Recognition of a helical face of ribosomal protein bS20 by a minibinder

A protein surface that mixes exposed hydrocarbon with charged side chains poses a double problem: a partner must cover the nonpolar atoms while leaving the charges either paired or in water. The target here, small ribosomal subunit protein bS20 from Synechococcus sp., presents such a surface on its helices.

Target sequence: MANNKSSKKRVEIGERNRLQNKAYKSALRTLMKRCFTACSAYIEAPGDEAKTTLTTSLNAAFSKIDKAVKRGVMHRNAGAHQKSRLSIAVKRAIEPSVS

Starting binder, a 94-residue minibinder: DEKEVKKYENMIAAGAPPRGDLVDFISYFVDDSPEEQLAVKIAKEIVKKGIKITKEVKRFLAEMMLAIDKNEMKDKKVQKKFLKRLKKILKKNQ

Structure prediction before any mutation:
């Protein structure tokens, strides 16, 4: 509603770009939430099944980031940054430092 | 709900350390609306002031993320509640 913006207060020129970016952000947000949810589930109950769920979720998010970079919705450097942070988050969930 | 807050606490623990990553982490979970961008501004202030992501701060952030997920940040009362809690956190860590 707010973003879907029949309201013409500010930017008519960027409206299409903003809608495309919002759609991308929403889809990536869903995949990121799924991945971080799997991280939380692994922390609470470690196991091979939870690890597979994490890996599957990570790969789906990576695929979406790659497509976003390819389509120009996201700069290559930003894509690499997001992948790195996501990988580190998954690693922390699976392999907490020490013990 | 305690279970859902714990979920977000775990997510923050995995995705937000070190503190410099906090803004990027929160940014994954918000749209461009002013009410959700408030969360990014709060995260920026925490980083700017050098505040460590302690249990208290993690709990605060987790509750804020849950409020975003529940679409509650549109309510000005909810926004004021989080800003008031932020002020307490900033004061405690001066």
């Amino acid at each position: 509603m707010a973003n879907n913006k029949s309201s013409k207060k500010r930017v008519e020129i960027g409206e299409r770009n903003r809608l495309q970016n919002k759609a991308y952000k929403s889809a990536l947000r869903t995949l990121m939430k799924r991945c971080f949810t799997a991280c939380s589930a692994y922390i609470e109950a470690p196991g091979d099944e939870a690890k597979t769920t994490l890996t599957t979720s990570l790969n789906a998010a990576f695929s979406k980031i790659d497509k976003a970079v390819k389509r120009g919705v996201m700069h290559r450097n930003a894509g690499a940054h997001q992948k790195s942070r996501l990988s580190i988050a998954v690693k922390r969930a699976i392999e907490p430092s020490v013990s | 709900d305690e279970k859902e807050v714990k979920k977000y606490e775990n997510m923050i623990a995995a995705g937000a350390p070190p503190r410099g990553d906090l803004v990027d982490f929160i940014s994954y979970f918000v749209d461009d609306s002013p009410e959700e961008q408030l969360a990014v501004k709060i995260a920026k202030e925490i980083v700017k002031k050098g505040i460590k992501i302690t249990k208290e701060v993690k709990r605060f952030l987790a509750e804020m993320m849950l409020a975003i997920d529940k679409n509650e940040m549109k309510d000005k009362k909810v926004q004021k509640k989080f800003l008031k809690r932020l002020k307490k956190i900033l004061k405690k860590n001066q």

No experiment stands behind the structures or binding outcomes described here; all are predictions. Each trial applies edits to the baseline, the best binder so far, and is judged against it. The edits come in pairs, so the share of either in an outcome can only be inferred.

Trial 1. Incorporating A14V/Y28Q is predicted to boost affinity. In binder helix 1, A14 rests against target A89. Valine keeps that contact and the backbone hydrogen bond to target R92, while extending the packing to target F36, R92 and A93. In helix 2, Q28 lies against target M32 as the tyrosine did. Fuller nonpolar contact plausibly outweighs the loss of the salt bridge from binder D21 to target R85. Both edits enter the baseline.

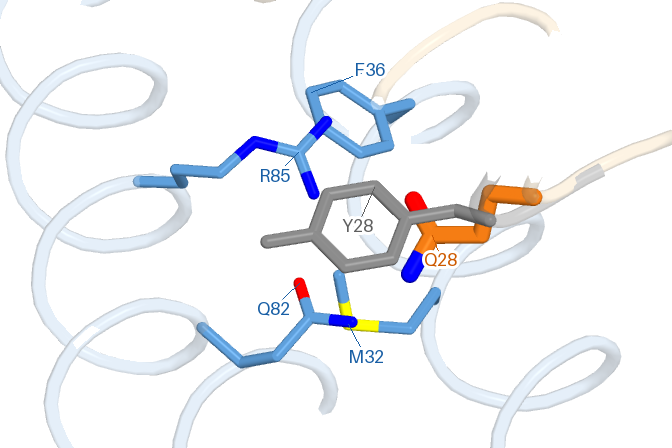
Y28Q beside target M32, F36, Q82 and R85, with the old side chain in gray, the new one in orange and target residues in blue. Each close-up shows one of several predicted models, with close polar atoms joined by dashes; the text goes by what most predictions agree on, which may be fewer bonds.

Trial 2. For the M11H/F25L variant, the modelled interface binds worse. Both positions, in helices 1 and 2 respectively, still meet target F36, and the histidine adds a hydrogen bond to the backbone of target T37. Binder F29, however, loses contact with that ring. A more polar residue and a smaller one may cover it less well. The baseline stands.

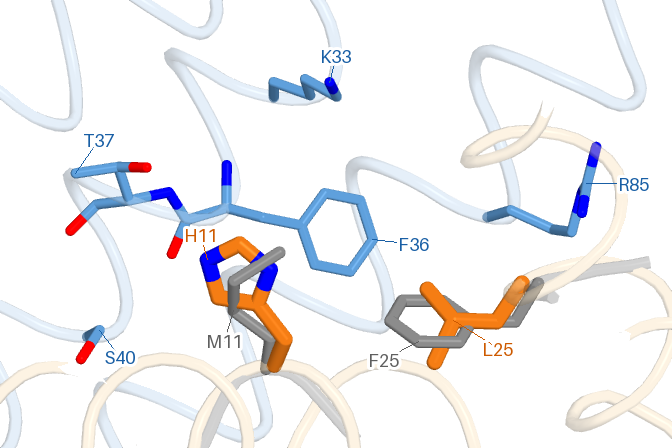
M11H/F25L with target K33, F36, T37, S40 and R85.

Trial 3. Variant F25M/F29R is predicted to be strongly affinity-lowering. In the baseline, both helix 2 phenylalanines lie against target F36, and F29 also meets target K33. The variant cannot be placed reliably, so its contacts are unknown. Removing both rings and bringing a positive charge near target K33 and R29 is a likely cause. Neither edit is kept.

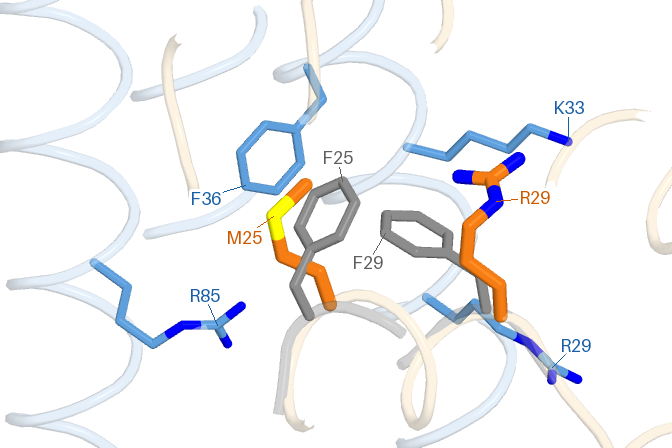
F25M/F29R laid onto the baseline pose, near target R29, K33, F36 and R85.

Trial 4. The computed outcome for K6Q/V14A, relative to the baseline, is a large loss. In helix 1, K6 leans on target E44, whereas glutamine finds no lasting partner. Alanine only grazes target C39 and A89, giving up the valine's broad contact, and binder P17 parts from target R92. This agrees with trial 1 in suggesting that a methyl group underfills the site. The baseline is unchanged.

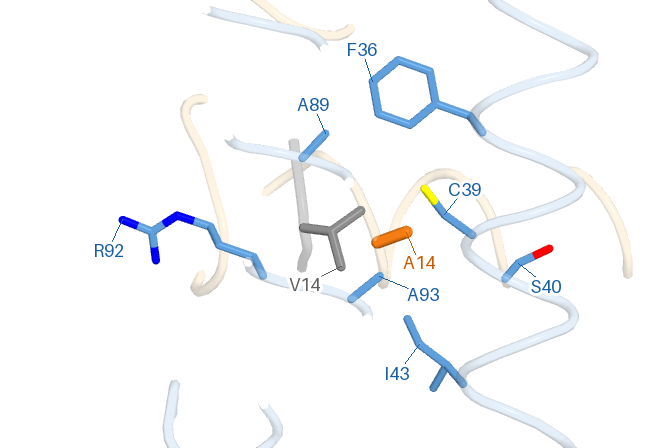
V14A among target F36, C39, I43, A89, R92 and A93.

Trial 5. With M11F/V14L, the predicted affinity falls. F11 extends the methionine's contact with target F36 to K33 and T37, while L14 keeps the valine's partners and adds target C39 and I43. The contacts alone do not explain the loss, although the larger side chains may fit with some strain. The edits are dropped.

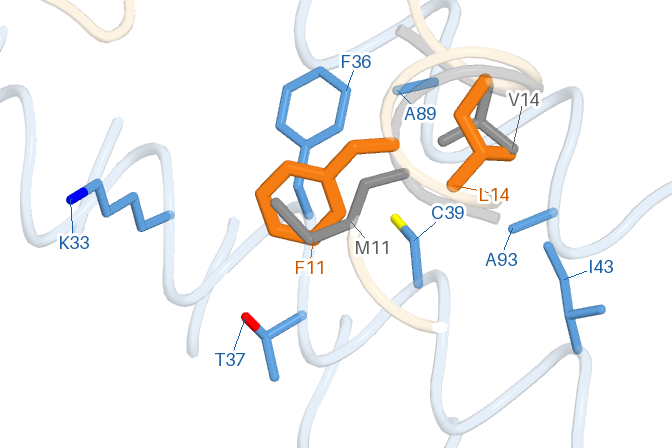
M11F/V14L with target K33, F36, T37, C39, I43, A89 and A93.

Trial 6. Incorporating N10G/P17F is expected to reduce affinity sharply. N10 in helix 1 hydrogen-bonds to target S40 and E44 and lies against I43; glycine merely brushes S40. In the following loop, F17 still meets target R92 but lacks the proline's backbone hydrogen bond to it. Glycine also tends to destabilize helices, which may compound the loss of polar contacts. The baseline stands.

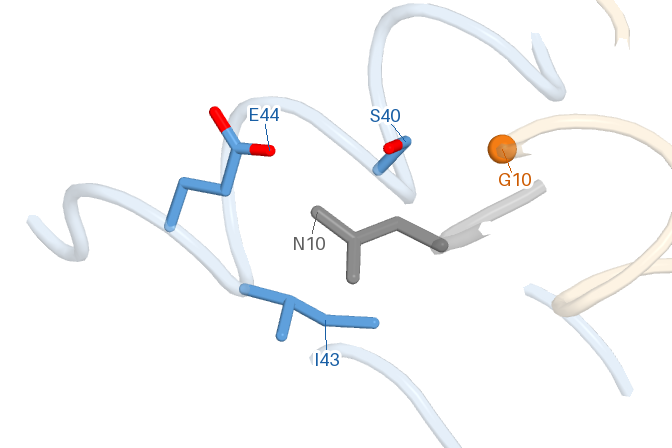
N10G beside target S40, I43 and E44.

Trial 7. For the K7E/P17G variant, the interface is predicted to bind far worse. K7 in helix 1 only skims target T37 and S40, whereas P17 engages target R92, and neither replacement holds a steady contact. Binder N10 also loses its hydrogen bond to target S40 and its contact with I43. A looser loop, the reversed charge or both may unsettle helix 1. Neither edit is kept.

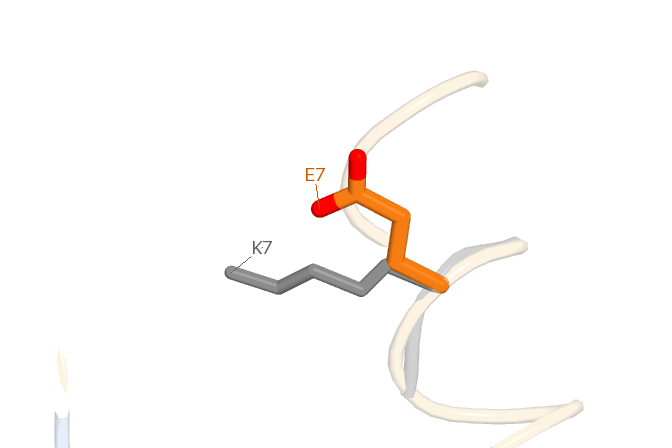
K7E, with the old binder laid onto the new pose and no target residue near enough to draw.

Trial 8. Variant M11L/V14E is computed to be strongly affinity-lowering. M11 and V14 both touch target F36 in the baseline, but no dependable arrangement emerges for the variant. Glutamate would bring a carboxylate among target F36, A89 and A93, where shedding its water probably costs more than nearby R92 can repay. The leucine's share is unknown, and the pair is discarded.

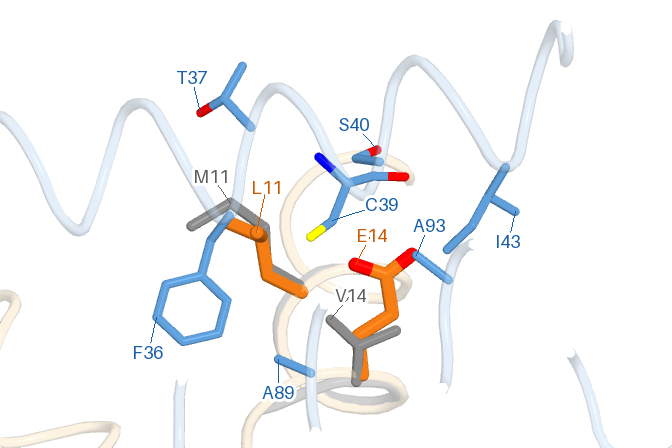
M11L/V14E laid onto the baseline pose, near target F36, T37, C39, I43, A89 and A93.

Trial 9. The predicted outcome for F25E/D69W, against the baseline, is a large loss. The edits put a charge in place of the ring adjoining target F36 and remove the helix 4 carboxylate that pairs with target K33. The variant's binding geometry is uncertain, and either change in chemistry could be responsible. The baseline is retained.

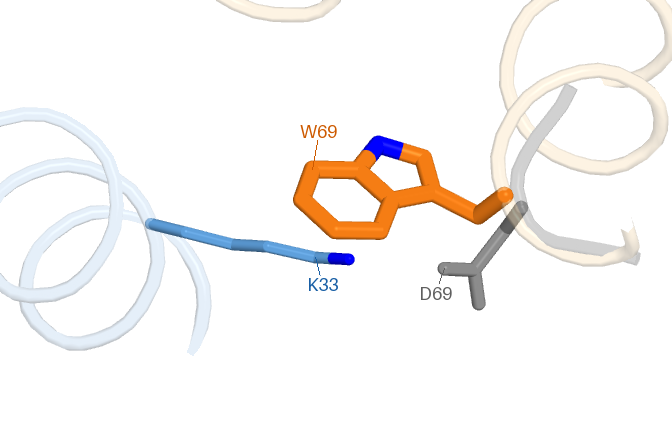
D69W laid onto the baseline pose, beside target K33.

Trial 10. With V14A/G15L, the modelled affinity falls steeply. Alanine again shortens the side chain that spans target F36 to A93. G15, next to it in helix 1, sits just within reach of target F36, R85 and A89, where a leucine may obstruct close approach. The variant has no trustworthy placement to confirm this. Neither edit is carried forward.

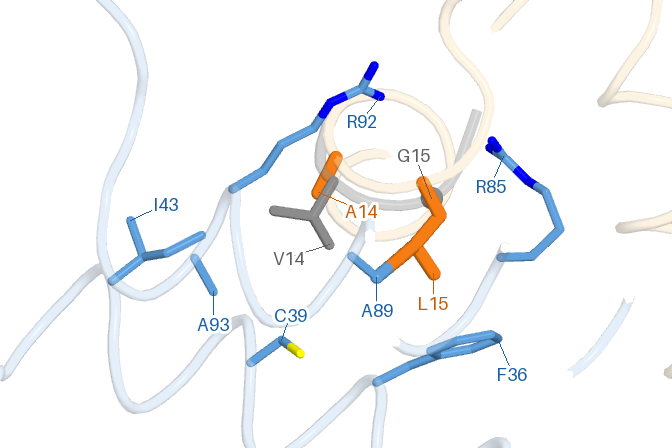
V14A/G15L with target F36, C39, I43, R85, A89, R92 and A93.

Trial 11. Incorporating V14Q/D21W is predicted to reduce affinity greatly. Glutamine brings an amide to the valine's largely nonpolar site. Tryptophan replaces a small helix 2 acid that lightly touches target H81 and R85. The new contacts cannot be assigned with confidence, but misplaced polarity and lost charge complementarity are both plausible costs. The baseline stands.

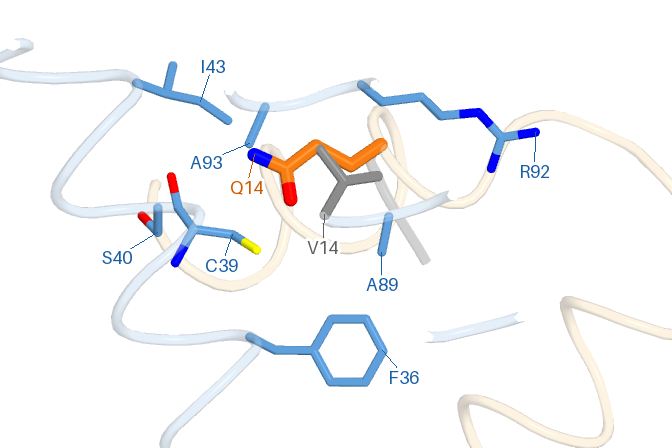
V14Q laid onto the baseline pose, among target F36, C39, I43, A89, R92 and A93.

Trial 12. For the M11W/F25W variant, the computed interface binds far worse. W11 keeps contact with target F36 and reaches K33, but W25 only skirts the ring that F25 lay against. Binder P17 separates from target R92, and binder Q28 from target M32. The indoles may be too bulky to let the surrounding surfaces close. Both edits are dropped.

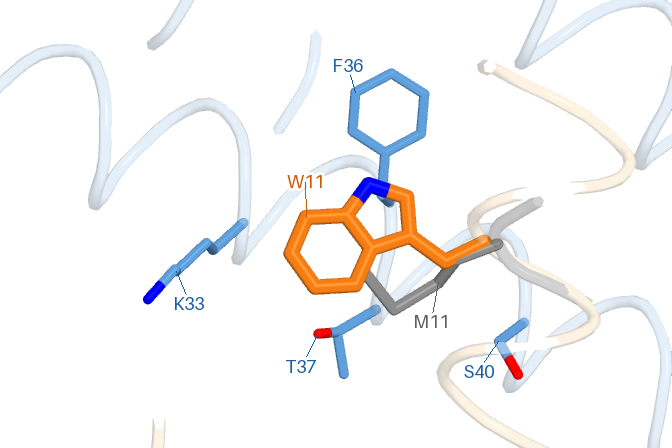
M11W beside target K33, F36, T37 and S40.

Trial 13. Variant P18E/V30Y is predicted to be affinity-enhancing. Both positions lie in loops. E18 loses the proline's faint contact with target R92, and Y30 brushes target K33 where valine brushed R29. Larger changes occur elsewhere: the backbone of binder G15 hydrogen-bonds to target R85, binder F29 reaches target M32, and binder D31 pairs with target R29, though binder P17 loses its hydrogen bond to target R92. The benefit seems indirect, perhaps arising from loop adjustment or added negative charge near a basic surface. Both edits join the baseline.

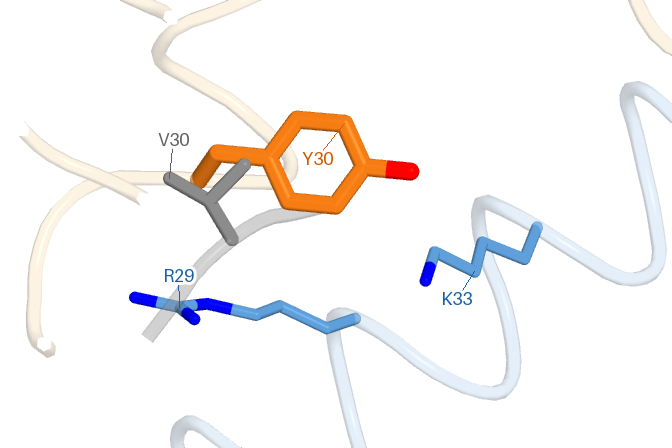
V30Y near target R29 and K33.

Trial 14. The modelled outcome for D21E/F29L, compared with the new baseline, is a gain. In that baseline D21 forms a salt bridge with target R85; the longer glutamate pairs with R92 instead. L29 preserves packing against target M32, K33 and F36, without the earlier backbone hydrogen bond to target R29. Binder Q28 now meets target F36 and hydrogen-bonds to Q82, possibly because its smaller neighbour lets helix 2 settle. Both edits are carried forward.

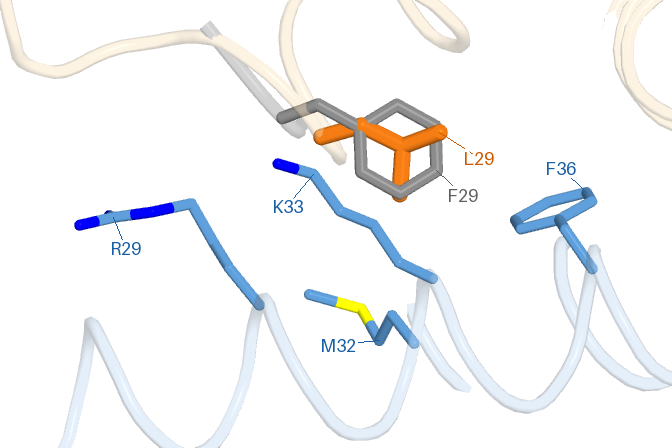
F29L with target R29, M32, K33 and F36.

Trial 15. With V14I/E21A, the expected affinity falls. Isoleucine keeps most of the valine's contacts, exchanging target A93 for C39. Alanine forfeits the salt bridge to target R92, and binder Q28 withdraws from target F36. The missing ion pair is the readier explanation, although extra bulk at position 14 may also count. The baseline is unchanged.

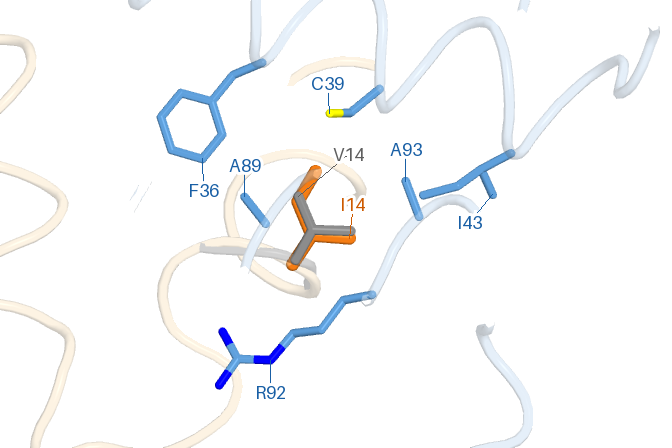
V14I among target F36, C39, I43, A89, R92 and A93.

Trial 16. Incorporating E21I/Q28K is predicted to reduce affinity severely. I21 trades the salt bridge to target R92 for packing against R85. Q28 nestles among target M32, F36, Q82 and R85, hydrogen-bonding to Q82 and R85; lysine retains only the packing against Q82 and bonds to target H81. Both edits make the binder more positive opposite target arginines, which probably adds to the cost. Neither is kept.

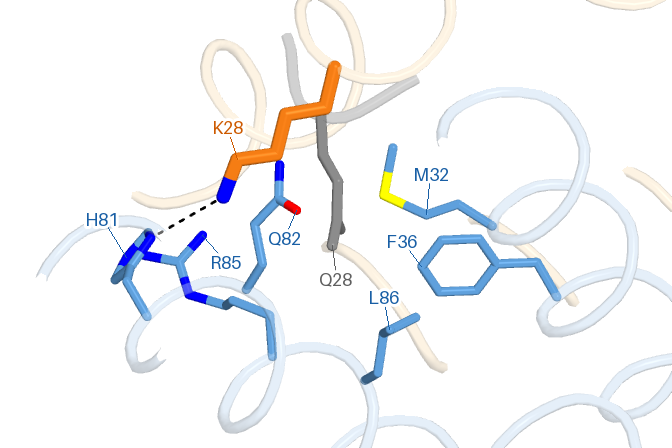
Q28K with target M32, F36, H81, Q82, R85 and L86.

Trial 17. For the G15S/D24S variant, the modelled interface binds worse. S15 keeps the backbone hydrogen bond to target R85 and touches target F36, while binder V14 loses that ring. In helix 2, S24 lies against target R85 as the aspartate did, but without a complementary charge. Crowding at position 15 or weaker attraction at 24 could account for the result. The baseline stands.

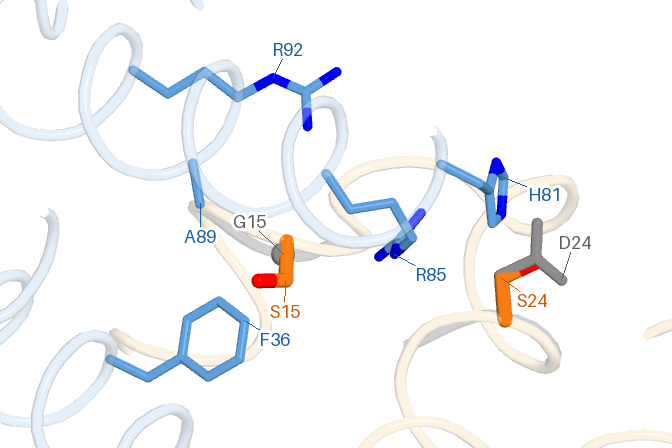
G15S/D24S near target F36, H81, R85, A89 and R92.

Trial 18. Variant K7E/F25M is computed to be strongly affinity-lowering. E7 lacks the backbone hydrogen bond that K7 makes to target S40 in this baseline, and M25 meets target R85 instead of F36. The binder shifts: its Y8 and M11 engage target K33, and its N10 loses packing against target S40 and I43 and the hydrogen bond to E44. The original residues may help hold the helices in register. The edits are discarded.

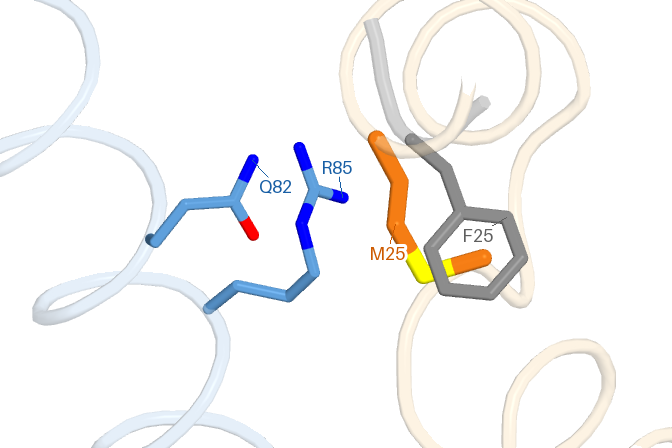
F25M near target Q82 and R85, with the old binder laid onto the new pose.

The best design is the one from trial 14, carrying A14V/P18E/D21E/Y28Q/F29L/V30Y. It is predicted to bind far better than the start, and its interface is modelled with confidence.

Final sequence: DEKEVKKYENMIAVGAPERGELVDFISQLYDDSPEEQLAVKIAKEIVKKGIKITKEVKRFLAEMMLAIDKNEMKDKKVQKKFLKRLKKILKKNQ

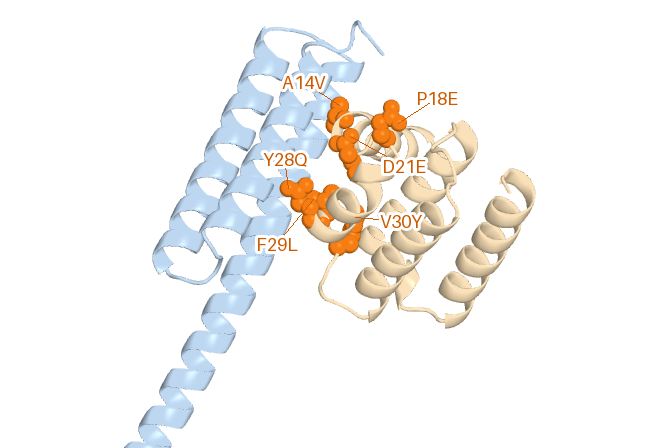
The whole final complex, with the target in pale blue, the binder in pale orange and side chains that differ from the start as orange spheres.

The predictions favor a binder that surrounds target F36 with closely fitted nonpolar side chains: methionine at 11, valine at 14, phenylalanine at 25 and leucine at 29. Glycine at 15 leaves room for close approach, and proline at 17 rests against target R92. Neutral amides suit the borders of this patch, with binder N10 bonding to target S40 and E44, and binder Q28 to target Q82 and R85. Acids suit the basic rim: binder E21 faces target R92, binder D24 target R85, binder D31 and D32 target R29, and binder D69 target K33. The binder's lysines at 6 and 7 remain beside target E44 and S40.

Although no edit is tested alone, the predictions disfavor alanine or polar residues at 14 and, less strongly, larger aliphatic ones. They also weigh against rings at 11, side chains at 15, glutamate at 7, positive charge at 28 or 29, loss of the acid at 21, and replacement of N10, P17 or F25. Overall they favor a snug nonpolar centre with a complementary polar rim over added bulk.